Designing a nanobody against a HEPN domain-containing protein

The target is a bacterial HEPN domain-containing protein: MNTHVEKWLNYAKADLEAAEVLVTHPKSFYSYQLTVLHCHQAIEKILKTFIVSNGGMPKKVHNLIYLLQESGLKLSKEIEEYVATLNPHYQPARYPDITYKGPILRYNEKTAKEHFKNTKEAFECIEKNIIQKK

The starting nanobody, numbered sequentially along its chain: QVQLVESGGGLVQAGGSLRLSCVVSGSGVRILNAGWYRQAPGKQRELVAAIDLFGSTAYVDSVKGRFTISKDNAKKTVYLQMNSLKPEDTADYFCNLLISTSLIEYVWGQGTQVTVSS

The two are predicted to dock like this:
């Protein structure tokens, strides 16, 4: 694994670790919002890592559906469906990207824990495809 | 092509109930995330209720305890049960669904009008 890909992977892992800390040691309900934001960011970055590992240049976007399609990565239908549900959690009000047009759930302990569990599963699956040189 | 058909709106007296439905056309459709939004004249569209892939729900404070969102993938339908309706609930109601077929995409309904008279 070259240094460029390793740097991308480490940034993606940092977001997953942040999500875990926030969901297991919350300080407020904002911790649950941040858990899910970091889940989104972990998946965004691991998908970009996969694209880079195959010699591609990932688009500078936060749309996970687009990135999954761009990557050409073949995941189970269930994982792809989960990844798509993360899309609205990037908080599009901070970026004038009109591709975020879905319902945004209120954040709580239950939904944050479900997101972390499913994000970790998806993340590990994508990581195996990077390490195993698919 | 996937289409959404909303129904169940209408005129109702304060304190009454309505059940909105949002039906997805097509075979092999799964509803992942769903939300009901509303827009009153001169107001910004707001999320009213949402249900996620896991069945977890969320509501804006003004409707908690009165409105219930549910989904039924066998019927390809999302519901909004609206009880104890108030005049301030008067709005156009829209469903927005994240659906899975051969593609995964968001689809909006065309809206259904709810009018609550005092």
């Amino acid at each position: 694994m070259n240094t460029h890909v390793e740097k991308w992977l480490n940034y993606a892992k940092a977001d997953l670790e942040a999500a875990e800390v926030l969901v297991t040691h919350p300080k407020s309900f904002y911790s649950y919002q941040l858990t899910v934001l970091h889940c989104h960011q972990a998946i965004e970055k691991i998908l970009k890592t996969f694209i880079v590992s195959n010699g591609g240049m990932p688009k500078k976007v936060h749309n996970l559906i687009y990135l999954l399609q761009e990557s050409g990565l073949k995941l189970s239908k269930e994982i792809e469906e989960y990844v798509a549900t993360l899309n609205p959690h990037y908080q599009p009000a901070r970026y004038p990207d009109i591709t975020y047009k879905g319902p945004i759930l209120r954040y709580n302990e239950k939904t944050a824990k479900e997101h972390f569990k499913n994000t970790k599963e998806a993340f590990e699956c994508i990581e195996k495809n990077i390490i195993q040189k698919k | 092509q996937v289409q959404l058909v909303e129904s169940g709106g209408g005129l109702v007296q304060a304190g009454g109930s309505l059940r909105l439905s949002c039906v997805v056309s097509g075979s092999g459709v799964r509803i992942l995330n769903a939300g009901w939004y509303r827009q009153a004249p001169g107001k910004q569209r707001e999320l009213v209720a949402a249900i996620d892939l896991f069945g977890s729900t969320a509501y804006v404070d003004s409707v908690k305890g009165r409105f219930t969102i549910s989904k039924d993938n066998a019927k390809k339908t999302v519901y909004l049960q609206m009880n104890s309706l108030k005049p301030e609930d008067t709005a156009d109601y829209f469903c927005n669904l994240l659906i899975s077929t051969s593609l995964i995409e968001y689809v909006w309904g065309q809206g259904t009008q709810v009018t609550v008279s005092s």

All structures and binding effects here are computed predictions, not experimental findings.

1. Problem: Is S102D, in the binder's CDR3, bad news for binding? Solution: No, the prediction is neutral, and the starting design remains the running best. Serine and aspartate both only graze the target's K77. The new negative charge forms no salt bridge with that lysine, which may be why it adds nothing.

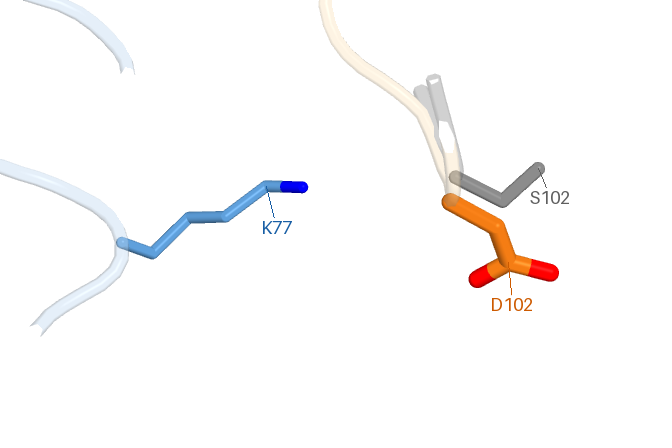
S102D beside the target's K77, with the old side chain in gray, the new one in orange and target residues in blue. These views use one predicted model apiece and draw its polar contacts as dashes; the discussion ignores those that don't recur across predictions.

2. Problem: Does F54W, in CDR2, make the nanobody a weaker binder? Solution: No, predicted binding is about unchanged, and F54 stays. Phenylalanine packs against the target's Y82 and E114, while tryptophan keeps both and also reaches H115. The site seems to accept a larger aromatic ring without rewarding it.

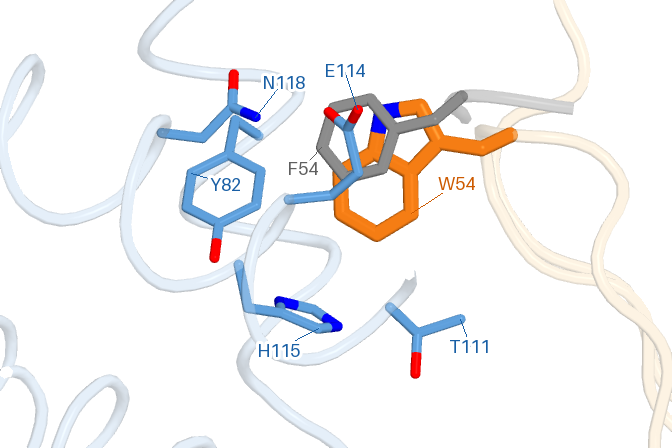
F54W with the target's Y82, T111, E114, H115 and N118.

3. Problem: What happens to affinity when I104V is introduced into CDR3? Solution: Predicted affinity falls. Isoleucine rests against the target's E80 and E81, whereas the shorter valine touches A84 instead. Elsewhere, binder L47 meets the target's own I104, and binder K64 is no longer near the like-charged target R106. Those gains apparently cannot replace the packing on the glutamates.

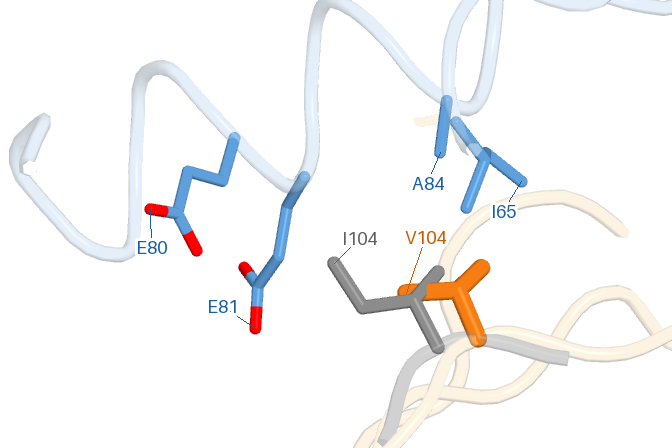
I104V with the target's I65, E80, E81 and A84.

4. Problem: Weaker or stronger: the binder with L32V in CDR1? Solution: Weaker, by prediction. Leucine packs against the target's E81, but the valine mutant cannot be placed on the target reliably. A shorter side chain branched near the backbone may fit poorly, though there are no dependable contacts to confirm that.

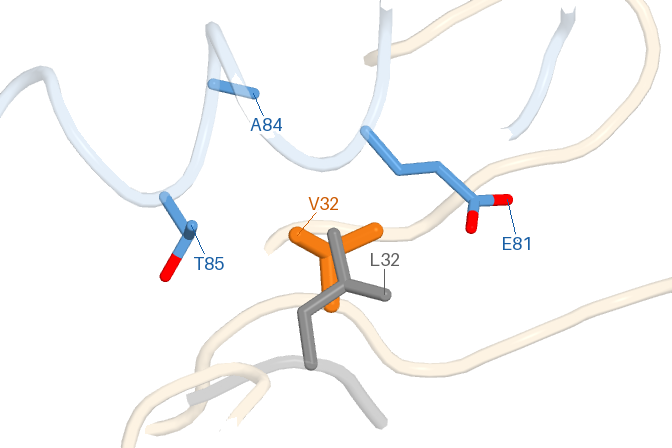
L32V with the target's E81, A84 and T85.

5. Problem: Can you tell me whether L32R, at the same CDR1 position, weakens the binder? Solution: Yes, it is predicted to be far weaker. Arginine might seem a natural partner for the target's acidic E81, yet the leucine's packing gives way to an uncertain binding pose. An opposite charge nearby is no guarantee of a salt bridge.

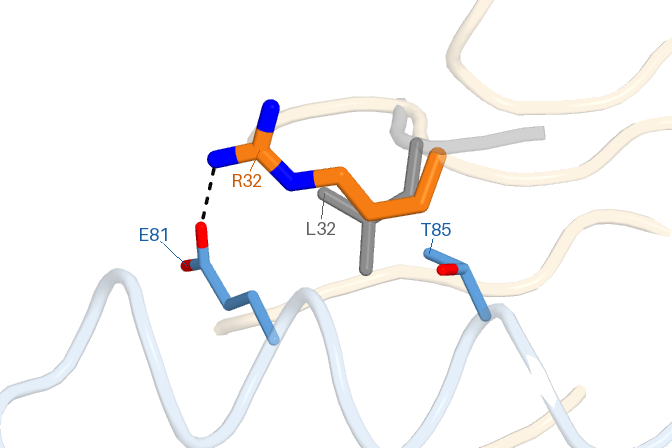
L32R with the target's E81 and T85.

6. Problem: Predict the consequence of A58G, in CDR2, for target engagement. Solution: Engagement is expected to be far stronger, and this mutant becomes the running best. Alanine packs on the target's L105, while glycine only brushes P103, I104 and L105. The gains come nearby: binder D52 now packs on target H89, F54 on T111, and S56 on Y107. Removing the methyl group plausibly lets CDR2 settle closer to the target.

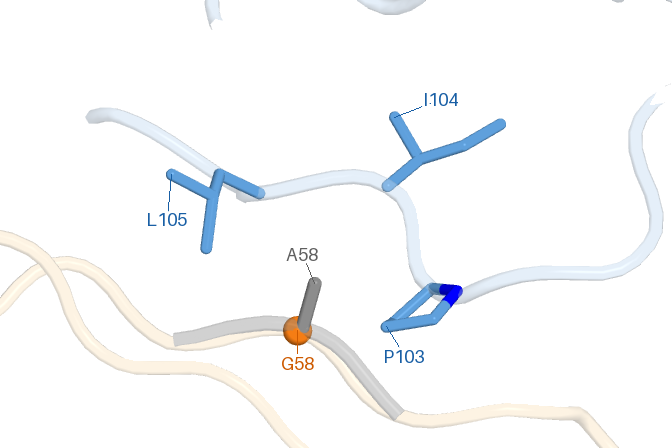
A58G with the target's P103, I104 and L105, the old binder laid onto the new pose.

7. Problem: With G58 in place, is L32F in CDR1 bad news for binding? Solution: Yes, predicted binding suffers badly. Leucine now packs on the target's E81 and T85, and so does phenylalanine, so the contacts do not explain the loss. With valine and arginine also faring worse, the position seems to need leucine's particular size and shape.

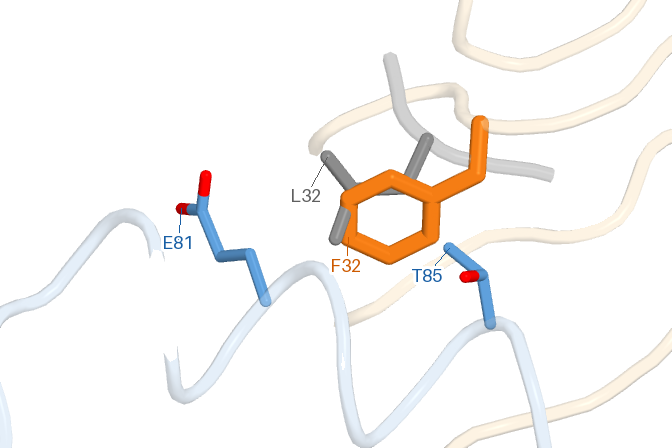
L32F with the target's E81 and T85.

8. Problem: Does D52E, in CDR2, make this a weaker binder? Solution: Yes, weaker in the prediction. Aspartate packs on the target's H89 and L105 and hydrogen-bonds to H115. Glutamate hydrogen-bonds to both histidines but gives up the packing. Binder F54 and S56 also lose hold of target T111, and S56 leaves Y107. The charge is the same, so the extra length probably disturbs the loop's fit.

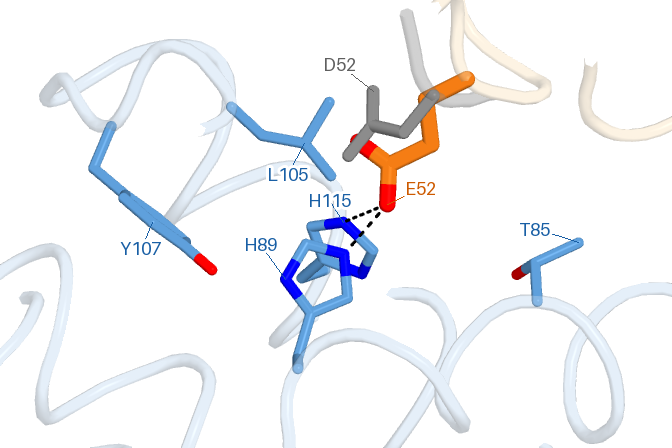
D52E with the target's T85, H89, L105, Y107 and H115.

9. Problem: What happens to affinity when N33D enters CDR1? Solution: Computed affinity falls. Asparagine packs on the target's T85 and hydrogen-bonds to its backbone. Aspartate touches T85 and P103 but loses that bond, perhaps because it lacks the amide's hydrogen donor. The binder shifts, gaining contacts with target I104 and Y82, while its L32 leaves T85 and its D52 stops packing on H89 and L105.

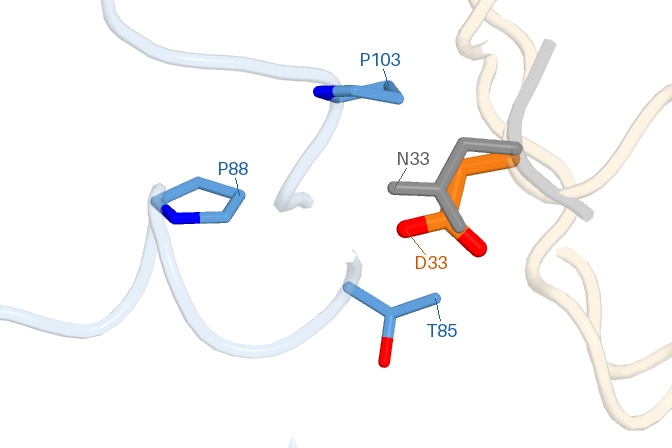
N33D with the target's T85, P88 and P103.

10. Problem: Weaker or stronger: the binder with F54L in CDR2? Solution: Predicted to be weaker. Leucine keeps the ring's contacts with target Y82, E114 and H115 but misses T111. New hydrogen bonds form to target T85 and H89, yet binder S56 loses its bond to T111, and L32 and D52 lose packing. Since tryptophan is tolerated, a broad aromatic face seems to matter more than hydrophobicity alone.

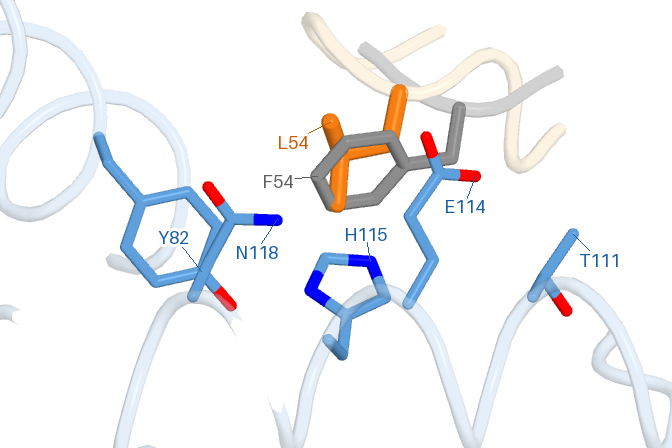
F54L with the target's Y82, T111, E114, H115 and N118.

11. Problem: Can you tell me whether G58M, in CDR2, weakens the binder? Solution: Yes, the prediction is far weaker binding. Where glycine skims the target's P103 to L105, methionine packs on R106, and the binder moves. Despite new packing elsewhere, binder N33 loses its bond to the target's T85 backbone, and D52 loses H89 and H115. Glycine outdoes both alanine and methionine, suggesting that a side chain here obstructs close approach.

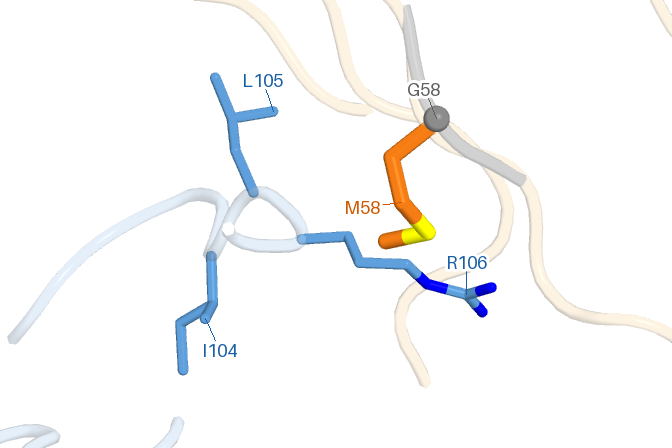
G58M with the target's I104, L105 and R106, the old binder laid onto the new pose.

12. Problem: Predict the consequence of S56Y, in CDR2, for target engagement. Solution: Weaker engagement is expected. Serine packs on the target's Y107 and hydrogen-bonds to T111, whereas tyrosine lies against K110, T111 and E114 without that bond. The pose changes, again separating binder N33 from the T85 backbone and D52 from both target histidines. The ring is probably too bulky for the close fit that serine allows.

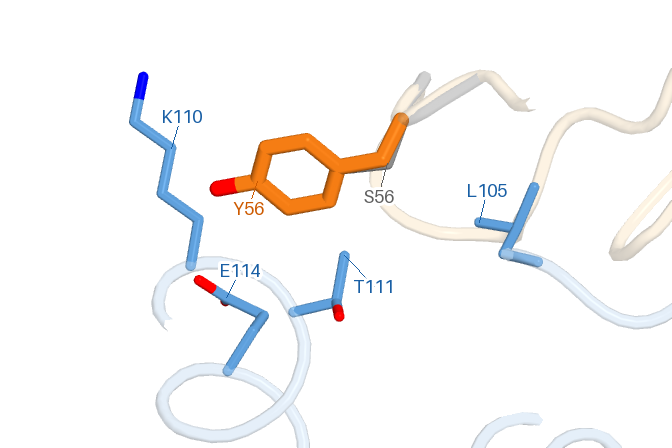
S56Y with the target's L105, K110, T111 and E114, the old binder laid onto the new pose.

13. Problem: Is L53I, in CDR2, bad news for binding? Solution: No, predicted binding rises, and this mutant, carrying G58 and I53, becomes the running best. Both isomers pack on the target's T85, so the contacts offer no explanation. Isoleucine's branch near the backbone may fit more snugly or steady the loop, but that is conjecture.

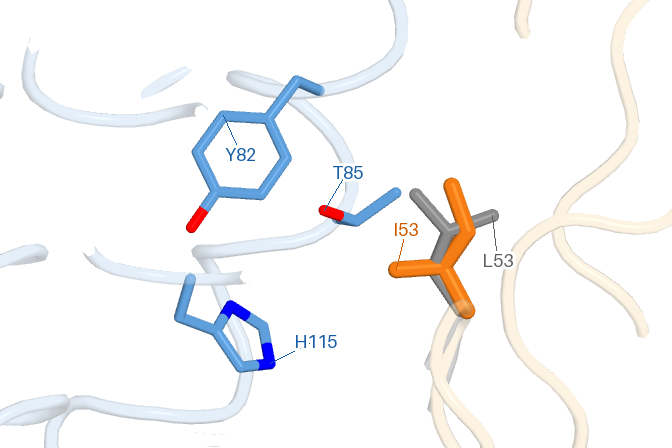
L53I with the target's Y82, T85 and H115.

14. Problem: Does F54T, in CDR2, make this a weaker binder? Solution: Yes, it is modelled as weaker. In the running best, phenylalanine spans the target's Y82, T111, E114, H115 and N118. The small, polar threonine loses Y82 and N118. Like leucine, it appears unable to cover the patch as an aromatic ring does.

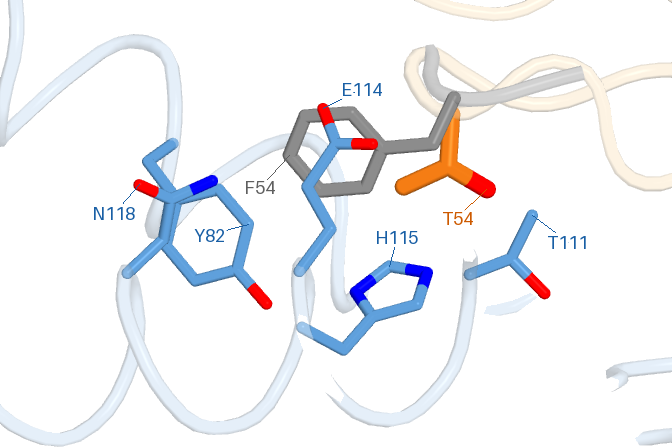
F54T with the target's Y82, T111, E114, H115 and N118.

15. Problem: What happens to affinity when T101S is introduced into CDR3? Solution: Predicted affinity holds about steady, and T101 stays. Both residues make a backbone hydrogen bond to the target's K77. Such a bond need not depend on threonine's methyl group, which likely explains the tolerance.

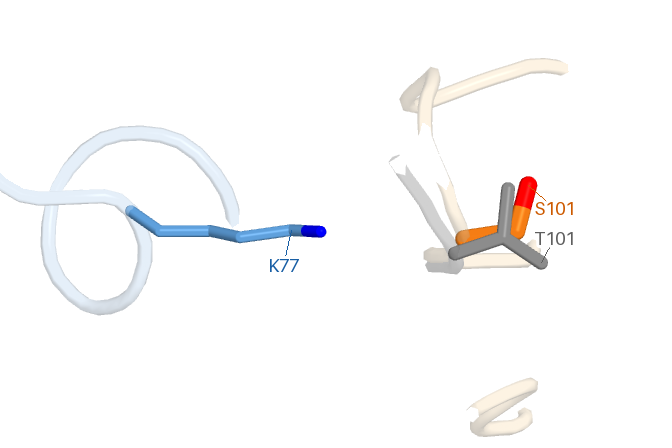
T101S with the target's K77.

16. Problem: Weaker or stronger: the binder with D52G in CDR2? Solution: Weaker, as computed. Glycine gives up aspartate's packing on the target's H89 and its hydrogen bond to H115, keeping only a faint touch on L105. With glutamate apparently too long and glycine offering too little, aspartate seems to have the reach this site needs.

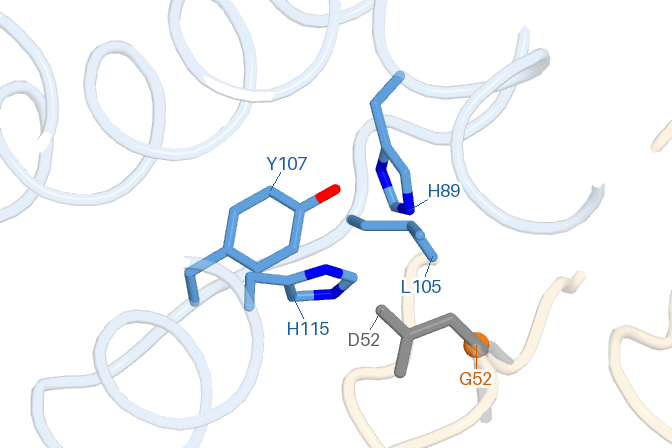
D52G with the target's H89, L105, Y107 and H115.

17. Problem: Can you tell me whether S100H, in CDR3, weakens the binder? Solution: Yes, it is predicted to be far weaker. Histidine keeps serine's packing and hydrogen bond with the target's E81 and adds packing on K77, while binder I104 gains target A84. However, binder T101 loses its backbone hydrogen bond to K77. The larger ring may crowd the loop out of position, at a cost the extra contacts cannot repay.

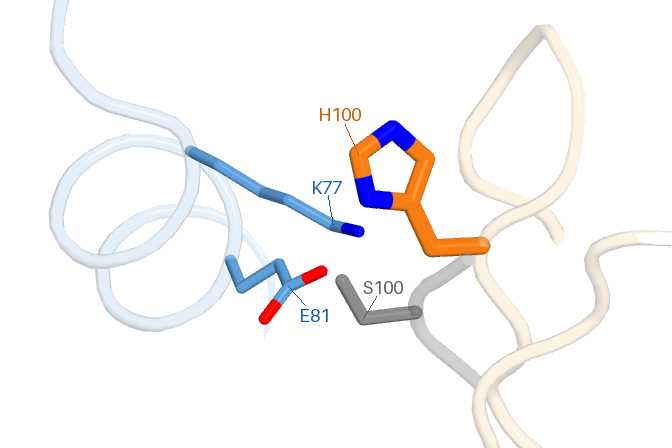
S100H with the target's K77 and E81.

The best design overall carries L53I/A58G. It is predicted to bind far better than the starting nanobody, with a confidently modelled interface: QVQLVESGGGLVQAGGSLRLSCVVSGSGVRILNAGWYRQAPGKQRELVAAIDIFGSTGYVDSVKGRFTISKDNAKKTVYLQMNSLKPEDTADYFCNLLISTSLIEYVWGQGTQVTVSS

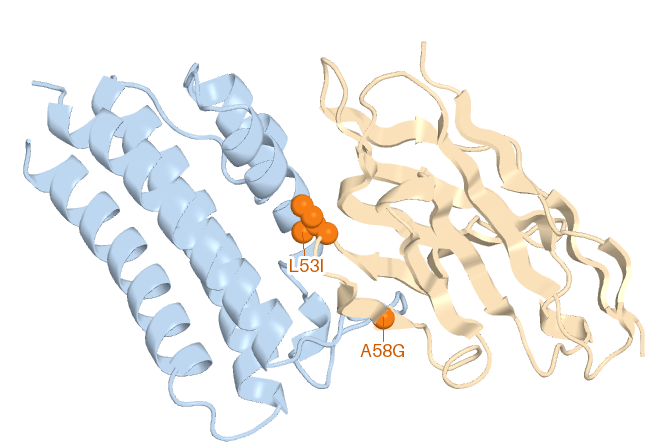
The final complex, with the target in pale blue, the binder in pale orange and the side chains that differ from the start as orange spheres.

What, then, does this target want? The predictions favor a closely seated CDR2, with glycine at binder position 58 beside the target's P103 to L105 loop. They favor aspartate at 52 for target H89, L105 and H115, isoleucine at 53 against T85, an aromatic ring at 54 across the patch around Y82 and H115, and a small serine at 56 bonding to T111.

Along the target helix from K77 to T85, the predictions favor leucine at binder position 32, asparagine at 33 for the T85 backbone, serine at 100 for E81, and isoleucine at 104 against E80 and E81. Positions 101 and 102 tolerate the small changes tried. Binder R30 forms a salt bridge with target E81, T57 bonds backbone to backbone with R106, and L47, V60 and L98 add packing, though none of these is tested by substitution.

The predictions argue against bulk at binder positions 56, 58 and 100, smaller side chains at 54 and 104, a negative charge at 33, and replacing L32 or D52. Above all, they favor a fit that preserves the surrounding contacts over new contacts for one side chain.